The target was a bifunctional nuclease family protein from Halorussus, possibly a single domain of it.

Target sequence: MDADIDAVRVAMTDDGPVPVIVLAPNDEEGVLPIFIGFEEAVSIARGMEAEDIGRPMTHDLTLDLVEELGGRVTRVVVSALEDNTYIADLHVDTPRGEAVVDARPSDSLALAARTNAPVEVEDDVFESGRRDRDEFDQLQDIKEVVDLEP

Starting nanobody, numbered sequentially along the chain: QVQLVESGGGLVQAGGSLRLSCAASGRISSIQLMGWFRQAQGKEREFVATIILKGDNTYYTNSVKGRFTISRDDATNTVYLQMNSLKPEDTAIYYCAAVEYWNEDPGVSKRLNNYWGQGTQVTVSS

All structures and binding outcomes described here were predicted by computation, and none was measured.

The first mutant changed the binder's Gln32 to Glu, Trp102 to Tyr, Lys110 to Pro and Arg111 to Leu. Its predicted interaction with the target suffered greatly relative to the starting design, which remained the reference. In CDR1, Gln32 had hydrogen-bonded to the backbone of the target's Phe38, whereas Glu placed a negative charge near the target's Glu40. In CDR3, Tyr lost the tryptophan's packing against the target's Val18, Ile36 and Gly37, and Leu lost a backbone hydrogen bond to its Asp15.

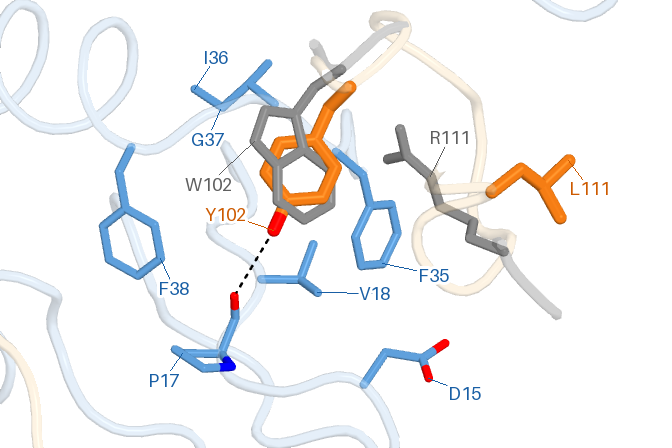
Trp102 to Tyr and Arg111 to Leu, with old side chains in gray, new ones in orange and target residues, including Asp15, Val18 and Ile36, in blue. These views use one predicted model apiece and draw its polar contacts as dashes; the description keeps to bonds found in a majority of the models.

Changing Leu33 to Val, Trp102 to Phe, Pro106 to Arg and Leu112 to Tyr weakened predicted binding severely. No reliable complex emerged, so the new contacts were unknown. Leu33 had rested on the target's Phe38, and Pro106 on its Leu81, Asn84 and Tyr86, a largely nonpolar patch that might accommodate arginine poorly.

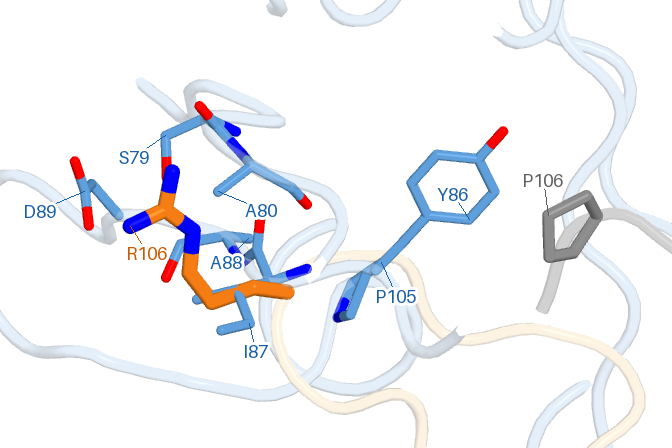
Pro106 to Arg, laid onto the reference pose, near the target's Tyr86 and Pro105.

The combination of Tyr59 to Ser, Glu104 to Lys, Asp105 to Ile and Lys110 to Met was likely to be highly detrimental to binding. Again the binder could not be placed with confidence. Its Glu104 had formed a salt bridge with the target's Arg104 and hydrogen bonds with the target's Ser106, so a positive charge plausibly suited this site badly. Serine also removed the CDR2 ring that had covered the target's Met12, Pro17 and Val145.

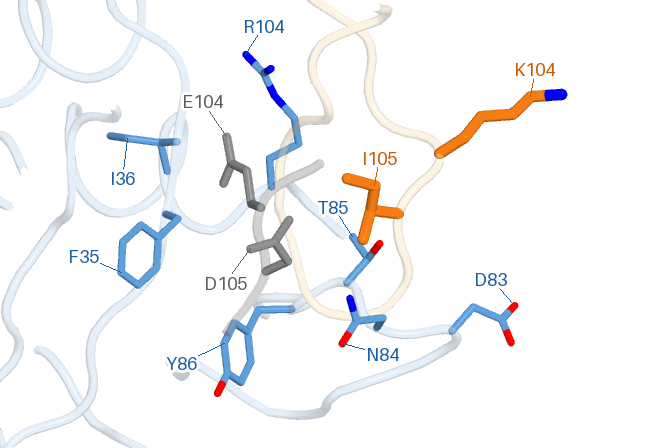
Glu104 to Lys and Asp105 to Ile, laid onto the reference pose, near the target's Phe35, Tyr86 and Arg104.

Once Leu33 to Tyr, Trp102 to Tyr, Asp105 to Met and Gly107 to Ile were introduced, the modelled interaction weakened. Tyr33 still met the target's Phe38, but Tyr102 reached only its Ile36 and Gly37, missing Val18. Met105 kept a backbone bond to the target's Phe35 while losing contact with its Asn84. The binder's unedited Glu104 also lost its salt bridge, suggesting that the edits had disturbed the surrounding loop.

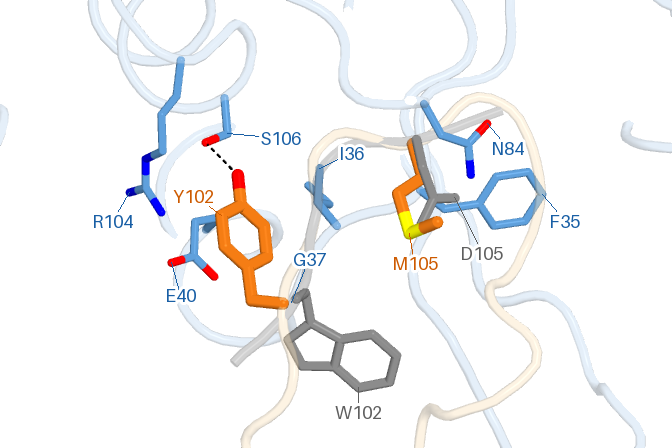
Trp102 to Tyr and Asp105 to Met, with the target's Phe35, Ile36, Gly37 and Asn84.

For Trp102 to Phe with Gly107 to Arg, the computed result was weaker binding. Arg107 gained a hydrogen bond to the target's Asn84, but Phe102 made no lasting contact. The lost nonpolar packing may have outweighed the polar gain.

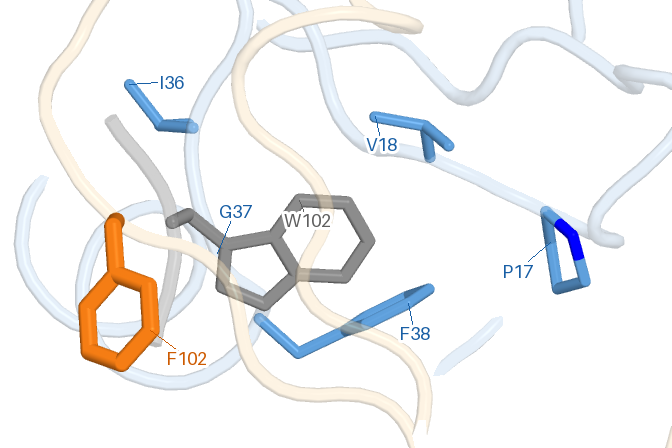
Trp102 to Phe, with the target's Val18, Ile36 and Gly37.

The next mutant carried Trp102 to Met, Gly107 to Ala, Arg111 to Leu and Leu112 to Glu, and its predicted interaction suffered. Met102 held the target's Ile36 and Gly37 but not its Val18, and Ala107 only grazed the surface. Leu111 exchanged a backbone bond to the target's Asp15 for packing on that residue and Val18. Glu112 lost the leucine's faint contact with the same aspartate, perhaps through repulsion.

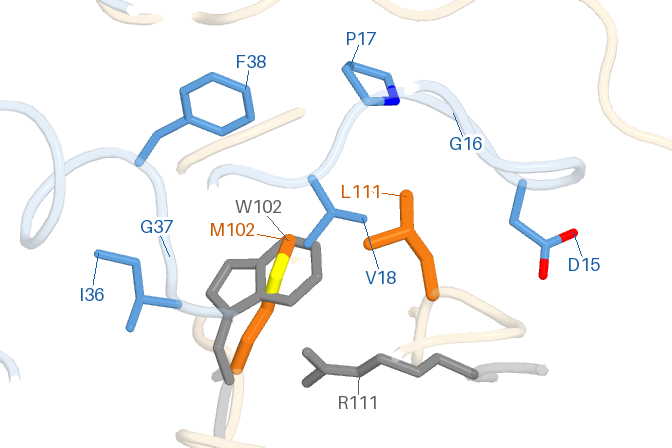
Trp102 to Met and Arg111 to Leu, with the target's Asp15, Val18, Ile36 and Gly37.

Changing Lys54 to Thr and Glu104 to Leu greatly weakened predicted binding and left no trustworthy pose. Lys54 had merely brushed the target's Val146, so suspicion fell on the loss of Glu104, whose salt bridge and side-chain hydrogen bonds leucine could not reproduce.

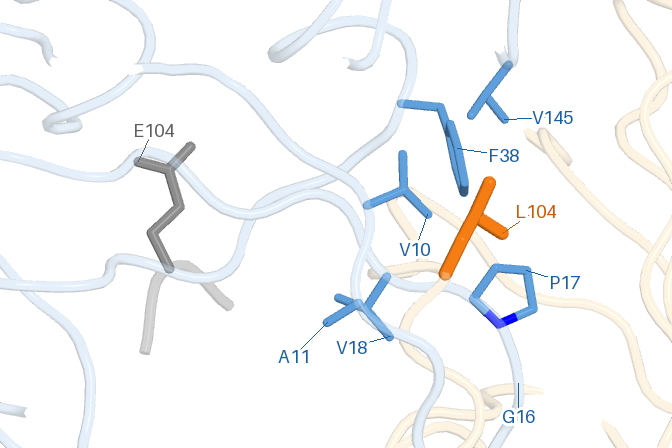
Glu104 to Leu, laid onto the reference pose, with the target's Pro17, Val18 and Phe38.

Four adjacent CDR3 edits, Pro106 to Gln, Gly107 to Ala, Val108 to His and Ser109 to Pro, were together likely to be beneficial for binding. This mutant became the reference, and all four were carried forward. The loop appeared to slip by one residue. Asp105 took over from Glu104 against the target's Ile36 and the backbone of its Tyr86, Gln106 bonded to the backbone of the target's Phe35, and Ala107 occupied the proline's former place on the target's Leu81 and Tyr86. Ala107 and His108 both made backbone hydrogen bonds to the target's Asn84, while Pro109 packed on its Thr13 and Phe35. Two previously idle positions thus joined the interface, although no single edit could be credited.

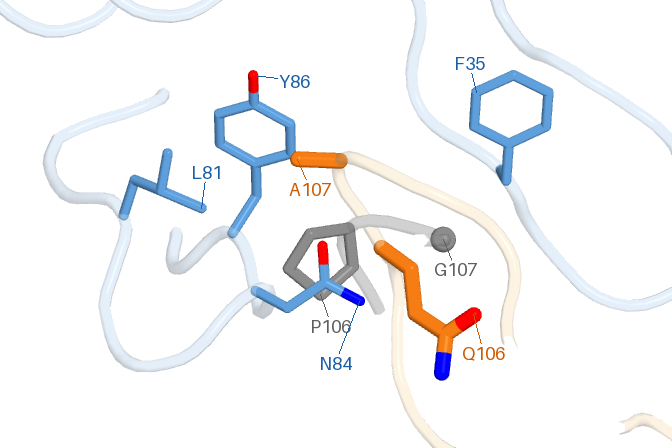
Pro106 to Gln and Gly107 to Ala, with the old binder laid onto the new pose, beside the target's Phe35, Leu81, Asn84 and Tyr86.

With Leu33 to Tyr, Lys54 to Asn, Gln106 to Lys and Ala107 to Ile introduced, the modelled interaction weakened sharply. Locally there were gains, as Lys106 bonded to the target's Thr85 and Ile107 extended to its Gly129. However, the pose shifted, Tyr33 missed the target's Pro17, and the binder's His108, Asn57 and Tyr59 each lost a contact. The bulkier side chains may have displaced the binder.

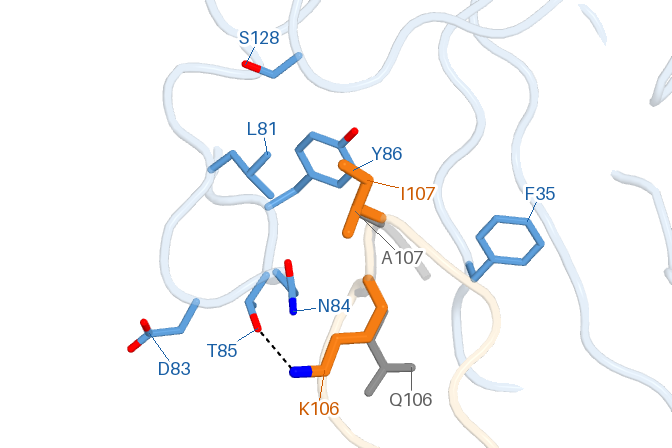
Ala107 to Ile and Gln106 to Lys, with the target's Leu81, Asn84, Thr85 and Tyr86.

Weaker binding was computed for Tyr59 to Val with Asp105 to Trp. Asp105 had hydrogen-bonded to both the side chain and backbone of the target's Ser106, in a helix, where a carboxylate makes a good acceptor. Tryptophan gave up those bonds, despite reaching the target's Val78 and Leu109. Val59 touched the target's Val145 but lost its Met12 and a hydrogen bond to its Gln140.

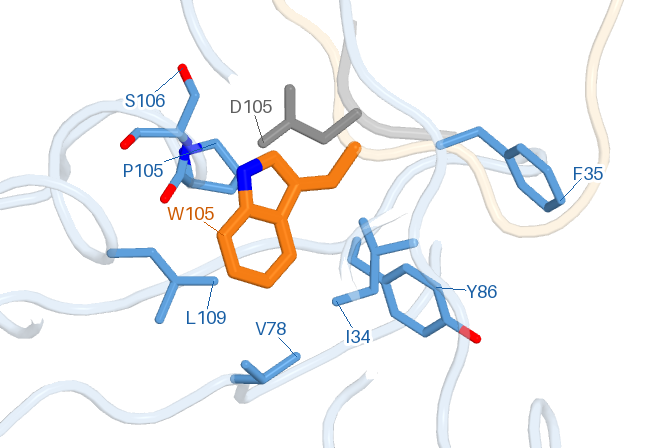
Asp105 to Trp, with the target's Ile34, Val78, Tyr86, Ser106 and Leu109.

In the mutant combining Leu33 to Phe, Asp105 to Ser, Arg111 to Gly and Leu112 to Val, the predicted interaction suffered heavily. No dependable pose was obtained. Removing the well-connected carboxylate of Asp105 was a plausible cause, although Leu112, which by now packed on the target's Asp15 and Val18, had also been shortened.

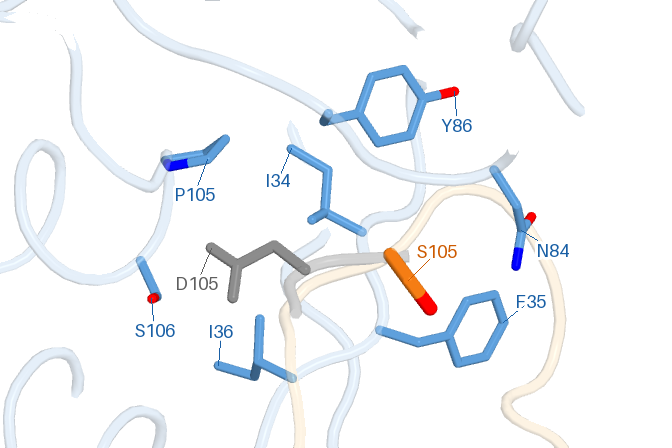
Asp105 to Ser, laid onto the reference pose, with the target's Ile34, Tyr86, Pro105 and Ser106.

Changing Leu33 to Met, Glu104 to Gln, Ala107 to Gly and Arg111 to Ala weakened predicted binding. Positions 104 and 111 were peripheral both before and after. Met33, however, lost the target's Phe38, and Gly107 kept its backbone bonding but lacked the methyl group that had met the target's Leu81 and Tyr86. These two nonpolar losses offered the likeliest explanation.

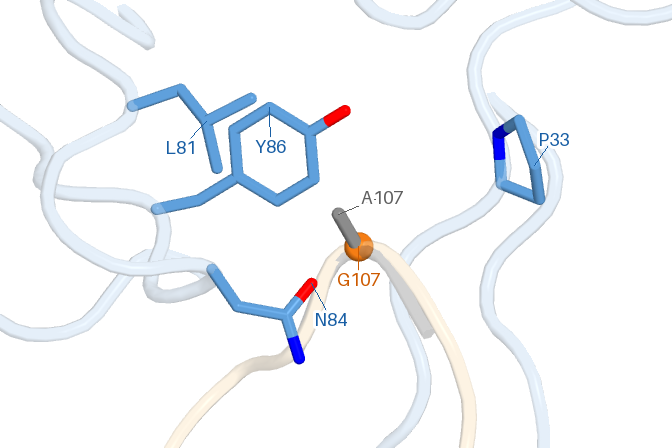
Ala107 to Gly, with the target's Leu81, Asn84 and Tyr86.

Together, His108 to Ser, Pro109 to Asn, Arg111 to Asn and Leu112 to Arg were likely to be detrimental to binding. Ser108 and Asn109 added hydrogen bonds to the target's Asn84 and Thr13, respectively, while Arg112 abandoned the leucine's packing on the target's Asp15 and Val18. The new bonds may not have repaid that loss or the loss of proline's rigidity.

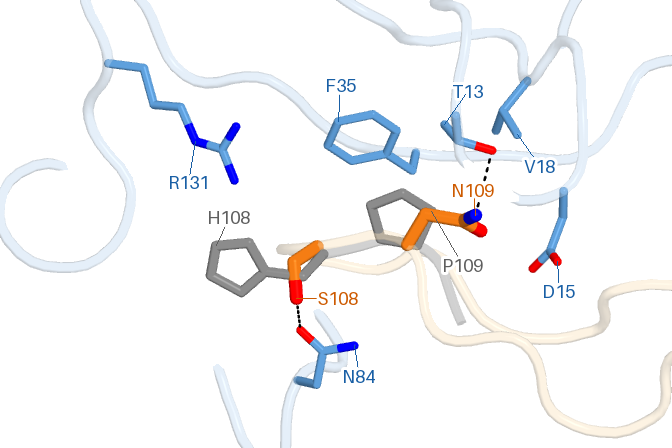
Pro109 to Asn and His108 to Ser, with the target's Thr13, Phe35 and Asn84.

After Lys54 to Ser and Asn103 to Pro were introduced, the modelled interaction weakened. The contacts did little to explain this. Ser54 skimmed the target's acidic tail as lysine had, and Pro103 lost only a glancing contact with the target's Arg104.

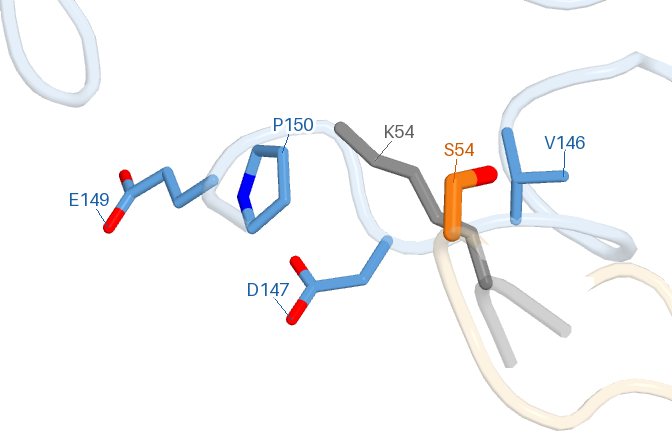
Lys54 to Ser, with the target's Val146, Asp147, Glu149 and Pro150.

For Leu33 to Tyr, Ile52 to Leu, Tyr59 to Asp and Lys110 to Asn, the computed result was much weaker binding. Leu52 lost the isoleucine's hold on the target's Phe38, and Tyr33 traded the target's Pro17 for its Val146. Asp59 gave up all the tyrosine's contacts and met only the target's Val145, in an acid-rich segment that probably disfavored another negative charge.

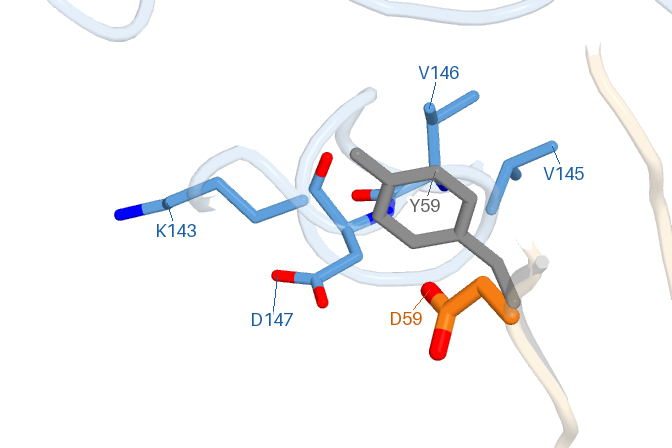
Tyr59 to Asp, with the old binder laid onto the new pose, beside the target's Lys143, Val145 and Asp147.

With Tyr59 to Arg and Trp102 to Met, the predicted interaction benefited, and both edits passed into a new reference. The pose shifted. Arg59 left the target's Met12 and Pro17, packed on its Val145 and Val146, and hydrogen-bonded to the backbone of its Lys143 and Glu144. Arginine seemed well suited to the exposed carbonyls at this acidic helix end. Met102 lost the target's Pro19 and Phe38 but kept its Val18, Ile36 and Gly37 and added its Phe35. The binder's Gln32 also gained a hydrogen bond to the target's Glu39. Since Met102 had appeared in a weaker mutant earlier, any benefit from it probably depended on context.

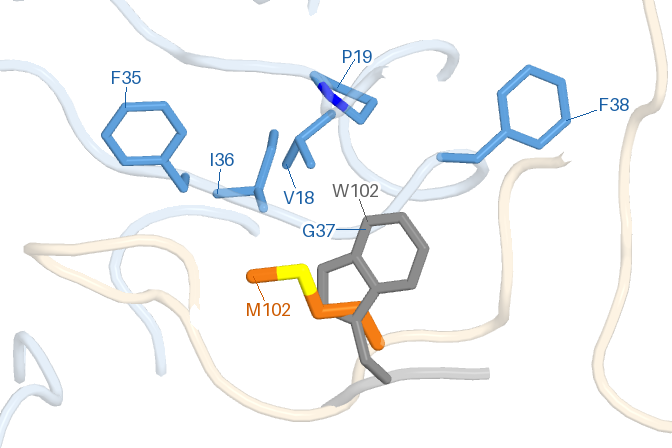
Trp102 to Met, with the target's Val18, Phe35, Ile36 and Gly37.

Changing Arg59 back to Tyr and Met102 to Gln weakened predicted binding. The pose moved again, and Tyr59 returned to the target's Met12 and Pro17 without the arginine's backbone bonds. Gln102, similar to methionine in size but polar, found no stable contact on the nonpolar patch.

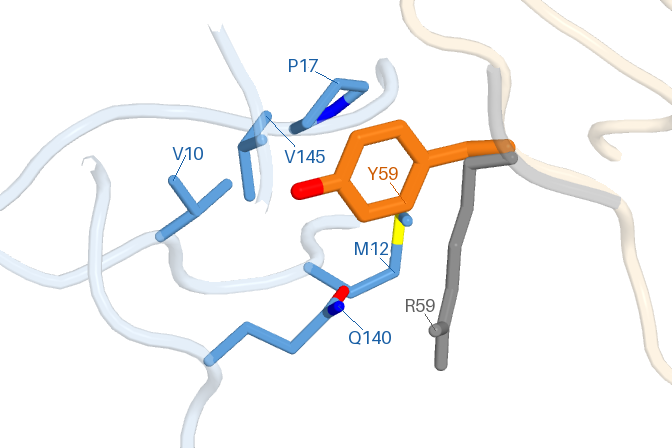
Arg59 to Tyr, with the old binder laid onto the new pose, beside the target's Met12, Pro17 and Val145.

The best design overall therefore carried Tyr59 to Arg, Trp102 to Met, Pro106 to Gln, Gly107 to Ala, Val108 to His and Ser109 to Pro. It was predicted to bind far better than the starting nanobody, with a confidently modelled interface.

Its sequence was: QVQLVESGGGLVQAGGSLRLSCAASGRISSIQLMGWFRQAQGKEREFVATIILKGDNTRYTNSVKGRFTISRDDATNTVYLQMNSLKPEDTAIYYCAAVEYMNEDQAHPKRLNNYWGQGTQVTVSS

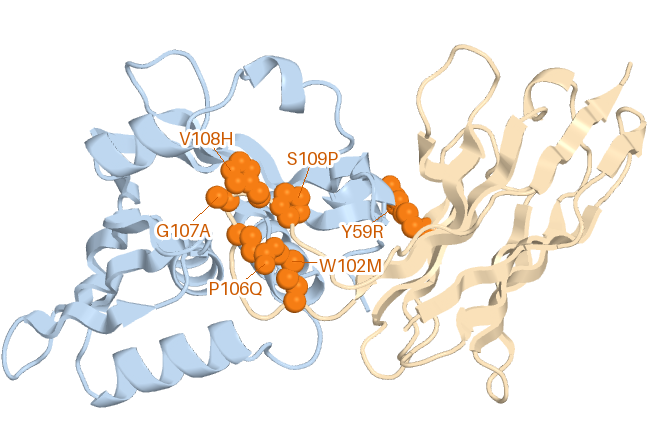
The whole final complex, with the target in pale blue, the binder in pale orange and the side chains that differ from the start as orange spheres.

Taken together, the predictions favored a CDR3 that paired its backbone with the target's Phe35, Asn84 and Tyr86 and presented a carboxylate to the target's Ser106, supplied in the best design by Asp105. Around this anchor they favored nonpolar side chains: a small alanine at binder position 107 against the target's Leu81 and Tyr86, proline at 109 against its Phe35, methionine at 102 over its Val18, Ile36 and Gly37, and Leu33 and Ile52 against its Phe38. Arginine at binder position 59 suited the helix end at the target's Lys143 and Glu144. Because edits always came in groups, these individual preferences remained inferences. The predictions disfavored mutants that removed the anchoring carboxylate, placed acids near the target's acidic patches, put a polar side chain at binder position 102, or gained hydrogen bonds at the cost of established packing.